Our target was the small ribosomal subunit protein bS6 from Bacteroidota, with this sequence: MLNNYETVIIFSPLLSEEDIKKGIAKYTKLVADSGAVIVEERTWGLRQMSYSIKGKSNGIYYILEYAATAPLVQKIEIEYKRDENILRFLTVKLDKFGIDYNDRRRRGLVGKDKKKEVKQEDSLIPAAGEKVA

And our starting binder was this nanobody: EVQLVESGGGVVQPGGSLRLSCAASGFTFALNFIYWYRQAAGIERELIARIMIFGNAYYVDSVKGRFTISRDNSENTMYLQMNSLRAEDTGLYYCAKNHDYSSSDDPPKIWGQGTLVTVSS

The site centred on the target's strands, where V8, I10, W44, Y61, I63, L90 and V92 offered a largely hydrophobic surface, with the charges of E6, R42 and R88 alongside. It extended to the target's helical Y101 and R105 and to loop residues such as K56, S57 and V110. I'll number each chain sequentially, without an antibody scheme, and please note that both chains had a Y101.

Every structure and binding effect here was computed from modelled interfaces, and none was measured. Each variant was built on the best design so far, which I'll call the baseline, and all swaps were in the binder.

## S102A

We begin in CDR3 with S102A. The serine lay against the target's W44 and made a backbone hydrogen bond to it. Once S102A was introduced, the predicted interaction with the target weakened sharply, and no reliable pose emerged. Alanine has the same backbone groups, so that bond alone doesn't explain the loss. Perhaps the serine hydroxyl helped shape the loop.

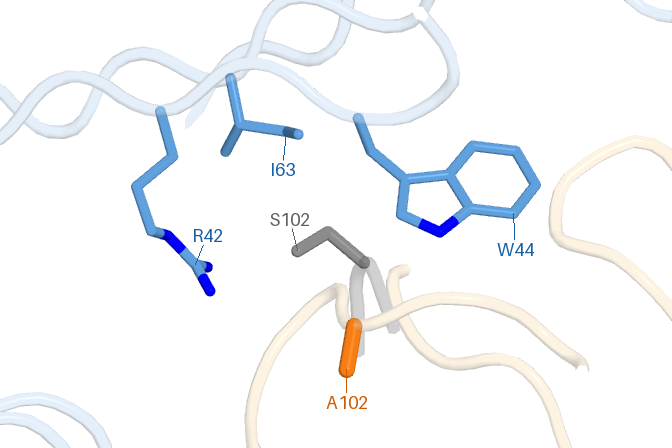
S102A laid onto the baseline pose, with the old side chain in gray, the new one in orange, and target residues R42, W44 and I63 in blue. The close-ups each come from a single predicted structure, whose polar contacts are dashed; only those that persist from model to model count as bonds in the text.

## F54Y/D105S

Let's talk about F54Y/D105S. F54, in CDR2, nestled among the target's I10, R88, F89 and L90, while D105, in CDR3, had no lasting contact. The pair badly hurt predicted binding and left the pose uncertain. A hydroxyl may be costly to bury in that pocket, though I can't separate the two swaps.

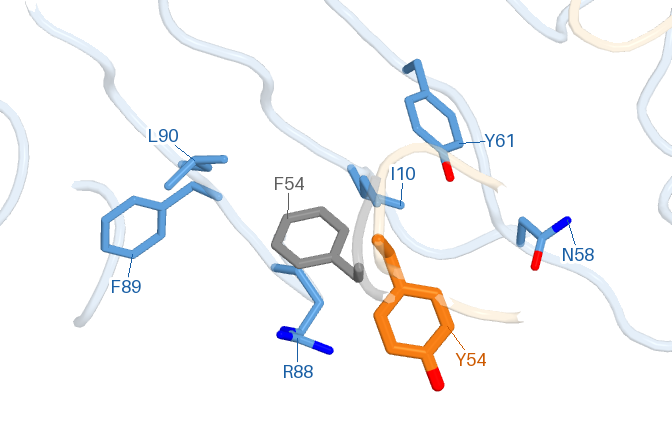
F54Y laid onto the baseline pose, near target I10, R88, F89 and L90.

## F33Y/H99F

Next came F33Y/H99F. F33, in CDR1, touched the target's W44 and Y61. H99, in CDR3, met target V110 and made a backbone hydrogen bond to target Y101. According to the prediction, this variant bound far worse than the baseline. It couldn't be placed with confidence, so the contacts offered no explanation.

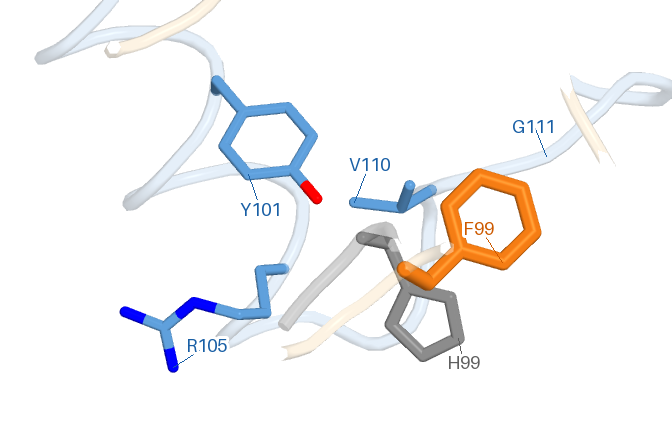
H99F with target Y101, R105 and V110.

## L31D/F33L

L31D/F33L changed CDR1 twice, at the leucine resting on target E6, L90 and V92, and at the ring beside target W44 and Y61. The binder with these swaps was predicted to underperform the baseline by a wide margin, with no dependable pose. An aspartate near the acidic E6 could be repelled, and losing the ring may have cost packing too.

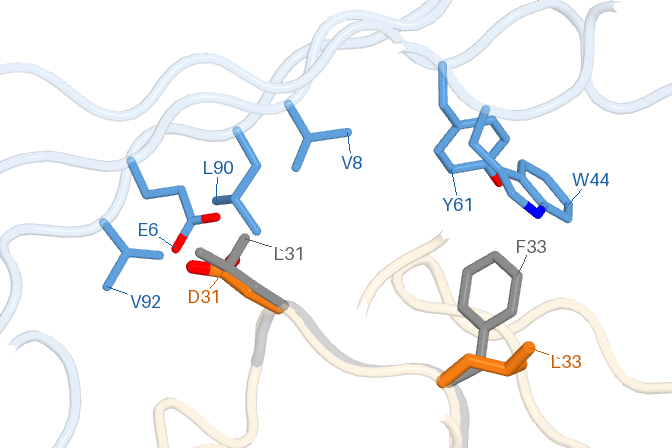
L31D/F33L overlaid on the baseline pose, with target E6, W44, Y61, L90 and V92.

## F27P/Y101F

In F27P/Y101F, the old F27 of CDR1 leaned on the target's Y101. The binder's own Y101, in CDR3, hydrogen-bonded to target E6 and also touched V8, R42 and I63. Once both swaps were in, the modelled interaction weakened greatly and the pose became unreliable. Proline may have distorted CDR1, or the missing hydroxyl may have mattered in this setting.

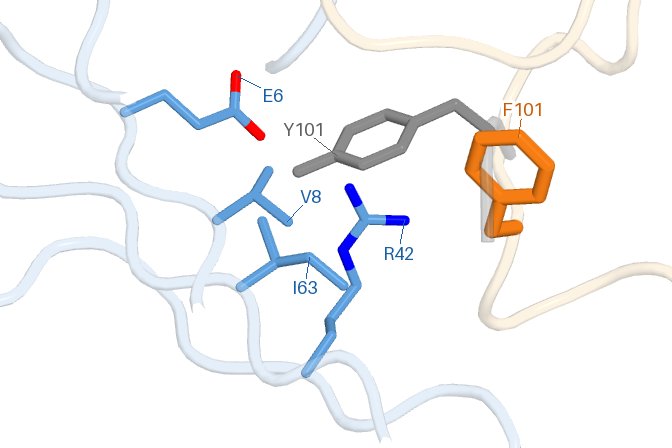
Y101F overlaid on the baseline pose, with target E6, V8, R42 and I63.

## S103F

Let's turn to S103F, at a CDR3 serine that only grazed target W44. It helped predicted binding and became the new baseline. The pose shifted, and the phenylalanine settled against target N58, while target W44 lost its packing with binder F33 and its backbone bond with binder S102. Presumably the larger ring buried enough surface to repay those losses.

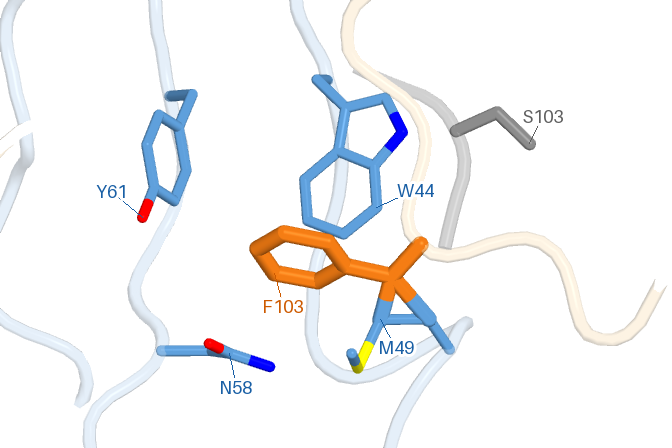
S103F with target W44, M49, N58 and Y61, the old binder laid onto the new pose.

## F54M/S102T

F54M/S102T replaced the ring in the pocket around target I10 and L90, along with a serine that by now only brushed target W44. The prediction had this variant binding far worse than the baseline, with no trustworthy pose. Flexible methionine may fill the pocket less well than a flat ring, and branched threonine may strain CDR3.

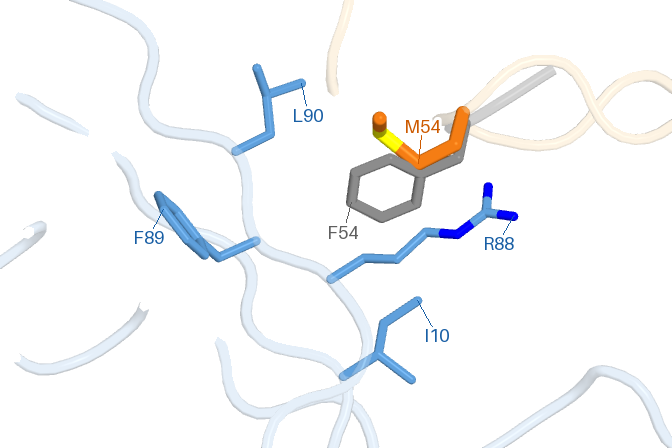
F54M placed on the baseline pose, among target I10, R88, F89 and L90.

## N56E/H99E

N56E/H99E added two acids. N56, in CDR2, scarcely reached target S57, and H99 still contacted target Y101 and V110. The binder with this pair outbound the baseline in the prediction, and both swaps were carried forward. E56 formed a salt bridge with target R88, while E99 kept the histidine's backbone bond and packing. The new charge pairing is a plausible reason, but neither swap was tried alone.

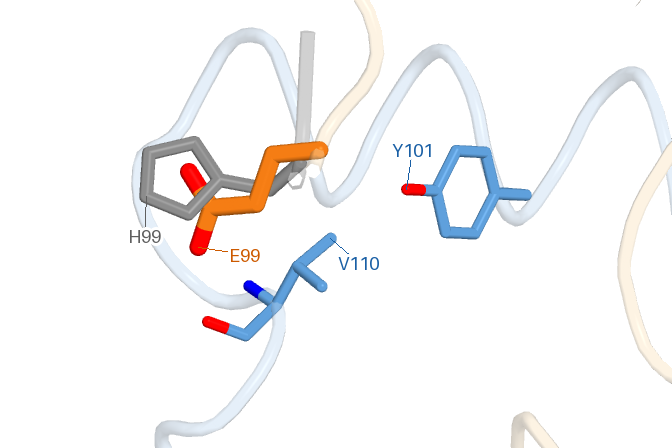
H99E beside target Y101 and V110.

## D100S

D100S removed a CDR3 aspartate that formed salt bridges with target R42 and R105 and lay against W44. Once it was introduced, the computed interaction weakened. Serine managed only a hydrogen bond to R42, which suggests that those arginines were better served by a negative charge than by a neutral hydroxyl.

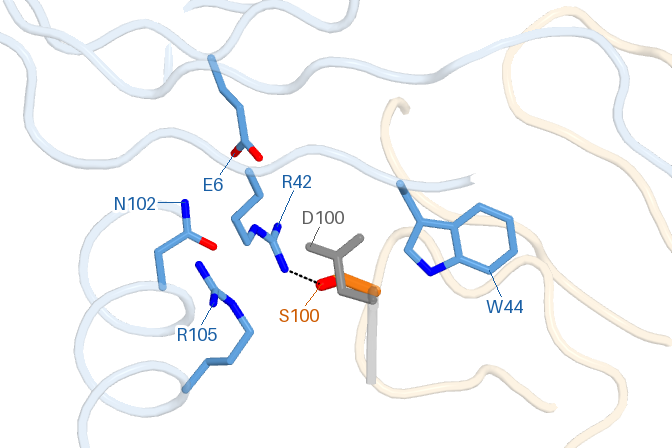
D100S with target R42, W44 and R105.

## F54E

Now let's consider F54E, a single swap of the ring held by target I10, R88, F89 and L90. It hurt predicted binding severely, and no convincing pose remained. You might expect glutamate to pair with R88, but an arginine also offers a hydrocarbon stem, and this pocket seemed to need nonpolar packing more than an opposite charge.

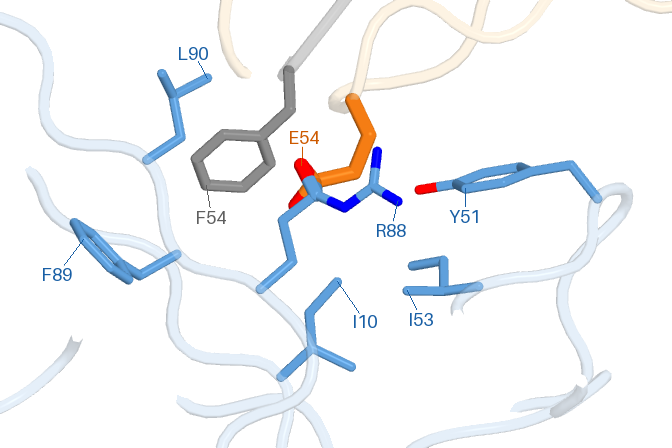
F54E with target I10, R88, F89 and L90.

## F54Y/K97M

F54Y/K97M changed that same pocket residue, together with a CDR3 lysine that hydrogen-bonded to target Y101. According to the prediction, the variant bound much worse than the baseline, and its placement was uncertain. Methionine lacks lysine's amino group, and tyrosine may crowd the pocket, so either could have contributed.

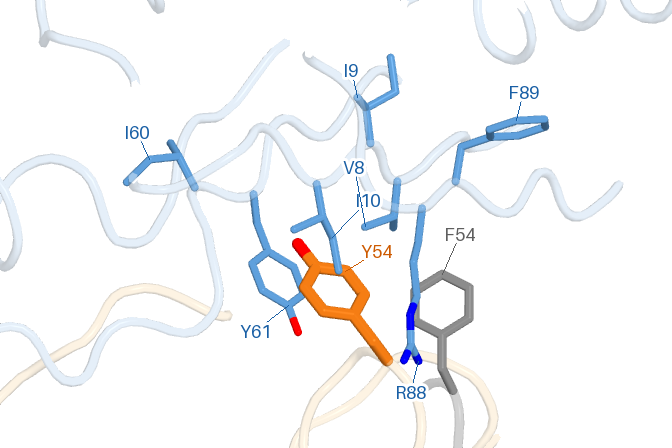
F54Y superimposed on the baseline pose, with target V8, I10, Y61, R88 and F89.

## D100E/Y101L

D100E/Y101L altered neighbours in CDR3. D100 paired with target R42 and R105 and touched W44, while the binder's Y101 at this stage rested only on target W44. The binder with both swaps was predicted to outbind the baseline, and it took over that role.

E100 kept just the salt bridge to R42. L101 tucked in among target V8, W44, Y61 and I63, adding a backbone hydrogen bond to W44. The compact leucine probably suited that hydrophobic patch, although the gain belongs to the pair.

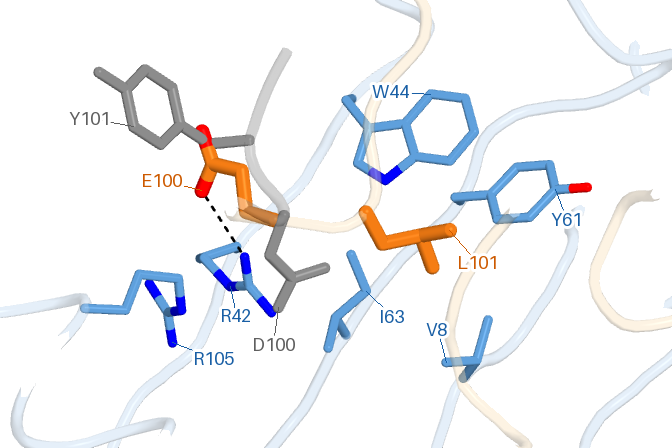
D100E/Y101L with target V8, R42, W44, Y61, I63 and R105, the old binder laid onto the new pose.

## M52L/E100D

M52L/E100D exchanged a CDR2 methionine lying on target S57 and shortened the acid paired with target R42. Once these were introduced, the predicted interaction persisted about unaltered, so the baseline stayed. In a shifted pose, D100 bridged to target R42 and R105 and touched W44. However, L52 only skimmed target Y61, and binder L101 lost its hold on that residue. The gains and losses may have cancelled.

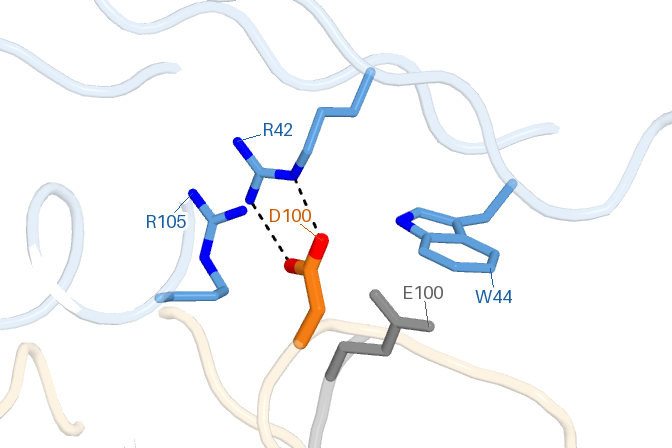
E100D beside target R42, W44 and R105.

## M52L/L101Y

Let's talk about M52L/L101Y, which replaced the methionine on target S57 and the leucine among target V8, W44, Y61 and I63. It hurt predicted binding. L52 hardly reached target K56. The tyrosine kept the backbone bond and touched target V8, R42 and I63, but gave up packing on W44 and Y61. Binder K97 also stopped packing against target Y101. I'd infer that leucine fitted position 101 better, with the caution that M52L came along too.

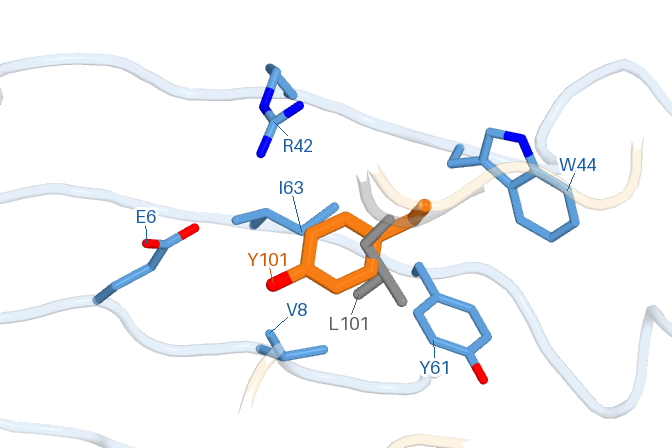
L101Y among target V8, R42, W44, Y61 and I63.

## L31I/E99D

L31I/E99D made two conservative swaps. L31 sat on target E6, L90 and V92, and E99 touched target V110 while making its backbone bond to target Y101. According to the prediction, this variant bound worse than the baseline. I31 kept the leucine's contacts and added target V8. D99 still touched V110, but target Y101 lost both the backbone bond and its packing with binder K97. That loosening may have outweighed the extra contact.

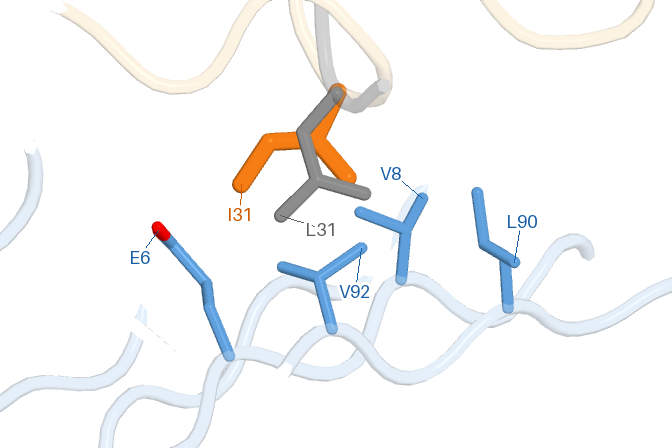
L31I with target E6, V8, L90 and V92.

## F54Y/E99Y

F54Y/E99Y put one tyrosine in the pocket by target I10 and L90, and another where glutamate met target Y101 and V110. This binder fell far short of the baseline in predicted binding, with no credible pose. Every variant containing F54Y fared this way, which casts suspicion on the hydroxyl, though each carried a second swap.

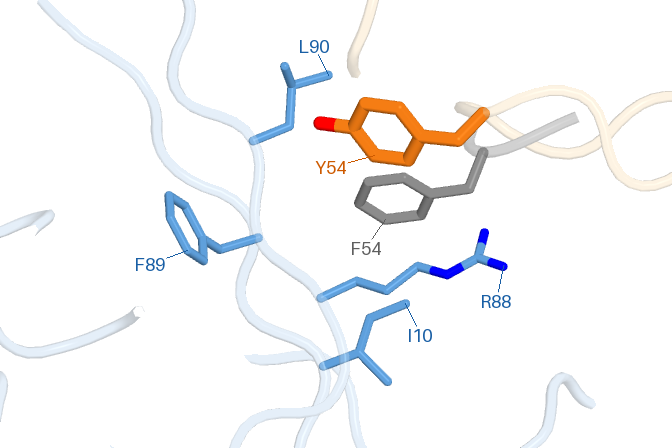
F54Y set onto the baseline pose, among target I10, R88, F89 and L90.

## L31A/F103P

L31A/F103P replaced the leucine on target E6, L90 and V92, and the phenylalanine that now lay along target K56 and S57. Once the pair was introduced, the modelled interaction weakened drastically. A31 made only glancing contact with E6 and V92, P103 held no steady contact, and binder K97 lost its packing on target Y101. Both new side chains were probably too small to cover those surfaces.

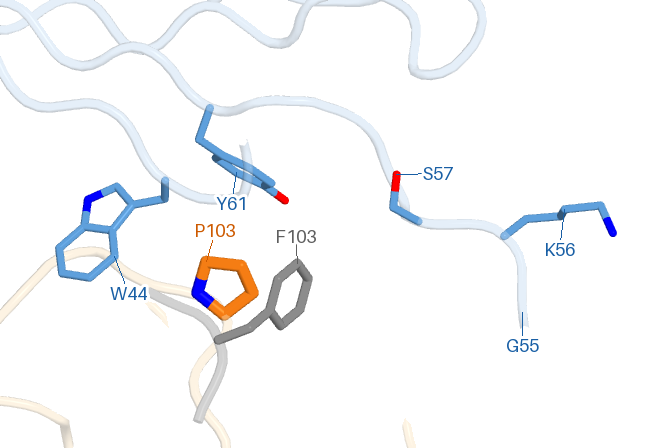
F103P near target W44, K56, S57 and Y61.

## E99R/L101R

Let's look at E99R/L101R, at the glutamate beside target Y101 and V110 and the leucine in the patch around target W44. It greatly hurt predicted binding. The pose moved, and R99 kept only V110. R101 left the patch, forming a salt bridge with target E6 and a backbone bond and packing with target Y101. Binder F54 gained target V8, but binder V2 and F27 lost target Y101, and binder T28 lost target V92. The new contacts apparently couldn't replace so much hydrophobic packing.

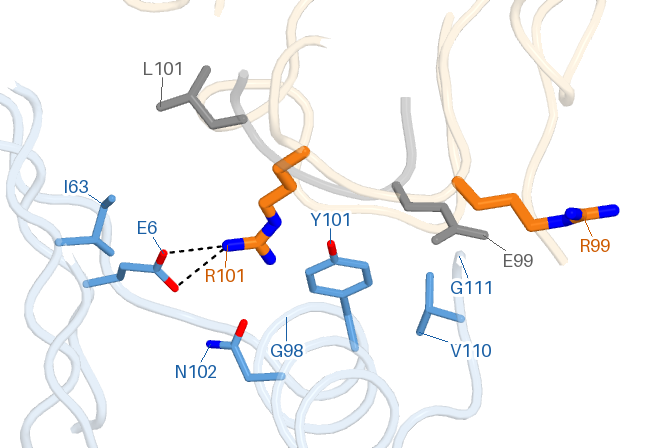
E99R/L101R with target E6, I63, Y101 and V110.

## The design and the target

The best design overall carried N56E/H99E/D100E/Y101L/S103F. It was predicted to bind far better than the start, with a confidently modelled interface.

Here is its sequence: EVQLVESGGGVVQPGGSLRLSCAASGFTFALNFIYWYRQAAGIERELIARIMIFGEAYYVDSVKGRFTISRDNSENTMYLQMNSLRAEDTGLYYCAKNEELSFSDDPPKIWGQGTLVTVSS

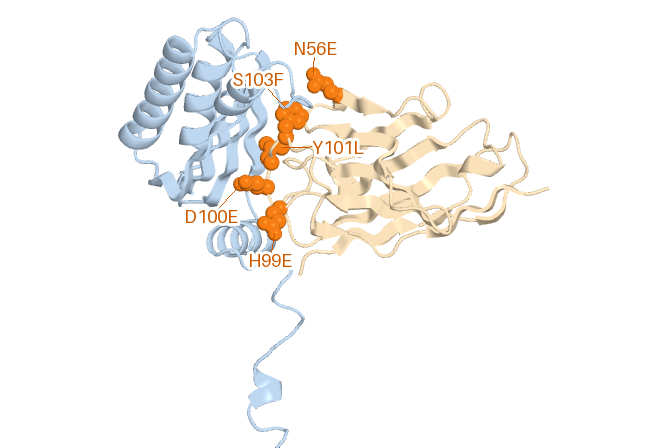
The whole final complex, with the target in pale blue, the binder in pale orange, and side chains that differ from the start as orange spheres.

So what did this target want? The predictions favored well-fitted hydrophobic side chains on its strands: binder F54 against I10, R88, F89 and L90, binder L31 against E6, L90 and V92, and binder L101 against V8, W44, Y61 and I63. They also favored phenylalanine at binder position 103, along the target's K56 and S57.

Around that core, they favored an acid of either length at binder position 100, facing target R42, and kept target Y101 surrounded by binder V2, F27, K97 and E99. The case for binder E56 was less clear, since it arrived with another swap and its salt bridge was absent from the final interface.

As for what to avoid in the binder, the predictions went against every variant that replaced F54 or S102, and against removing the charge at 100. They also disfavored shrinking 31 and 103 together, or putting arginines at 99 and 101. Much of that evidence came from paired swaps, so take it as guidance on what the models favored, still to be tested at the bench.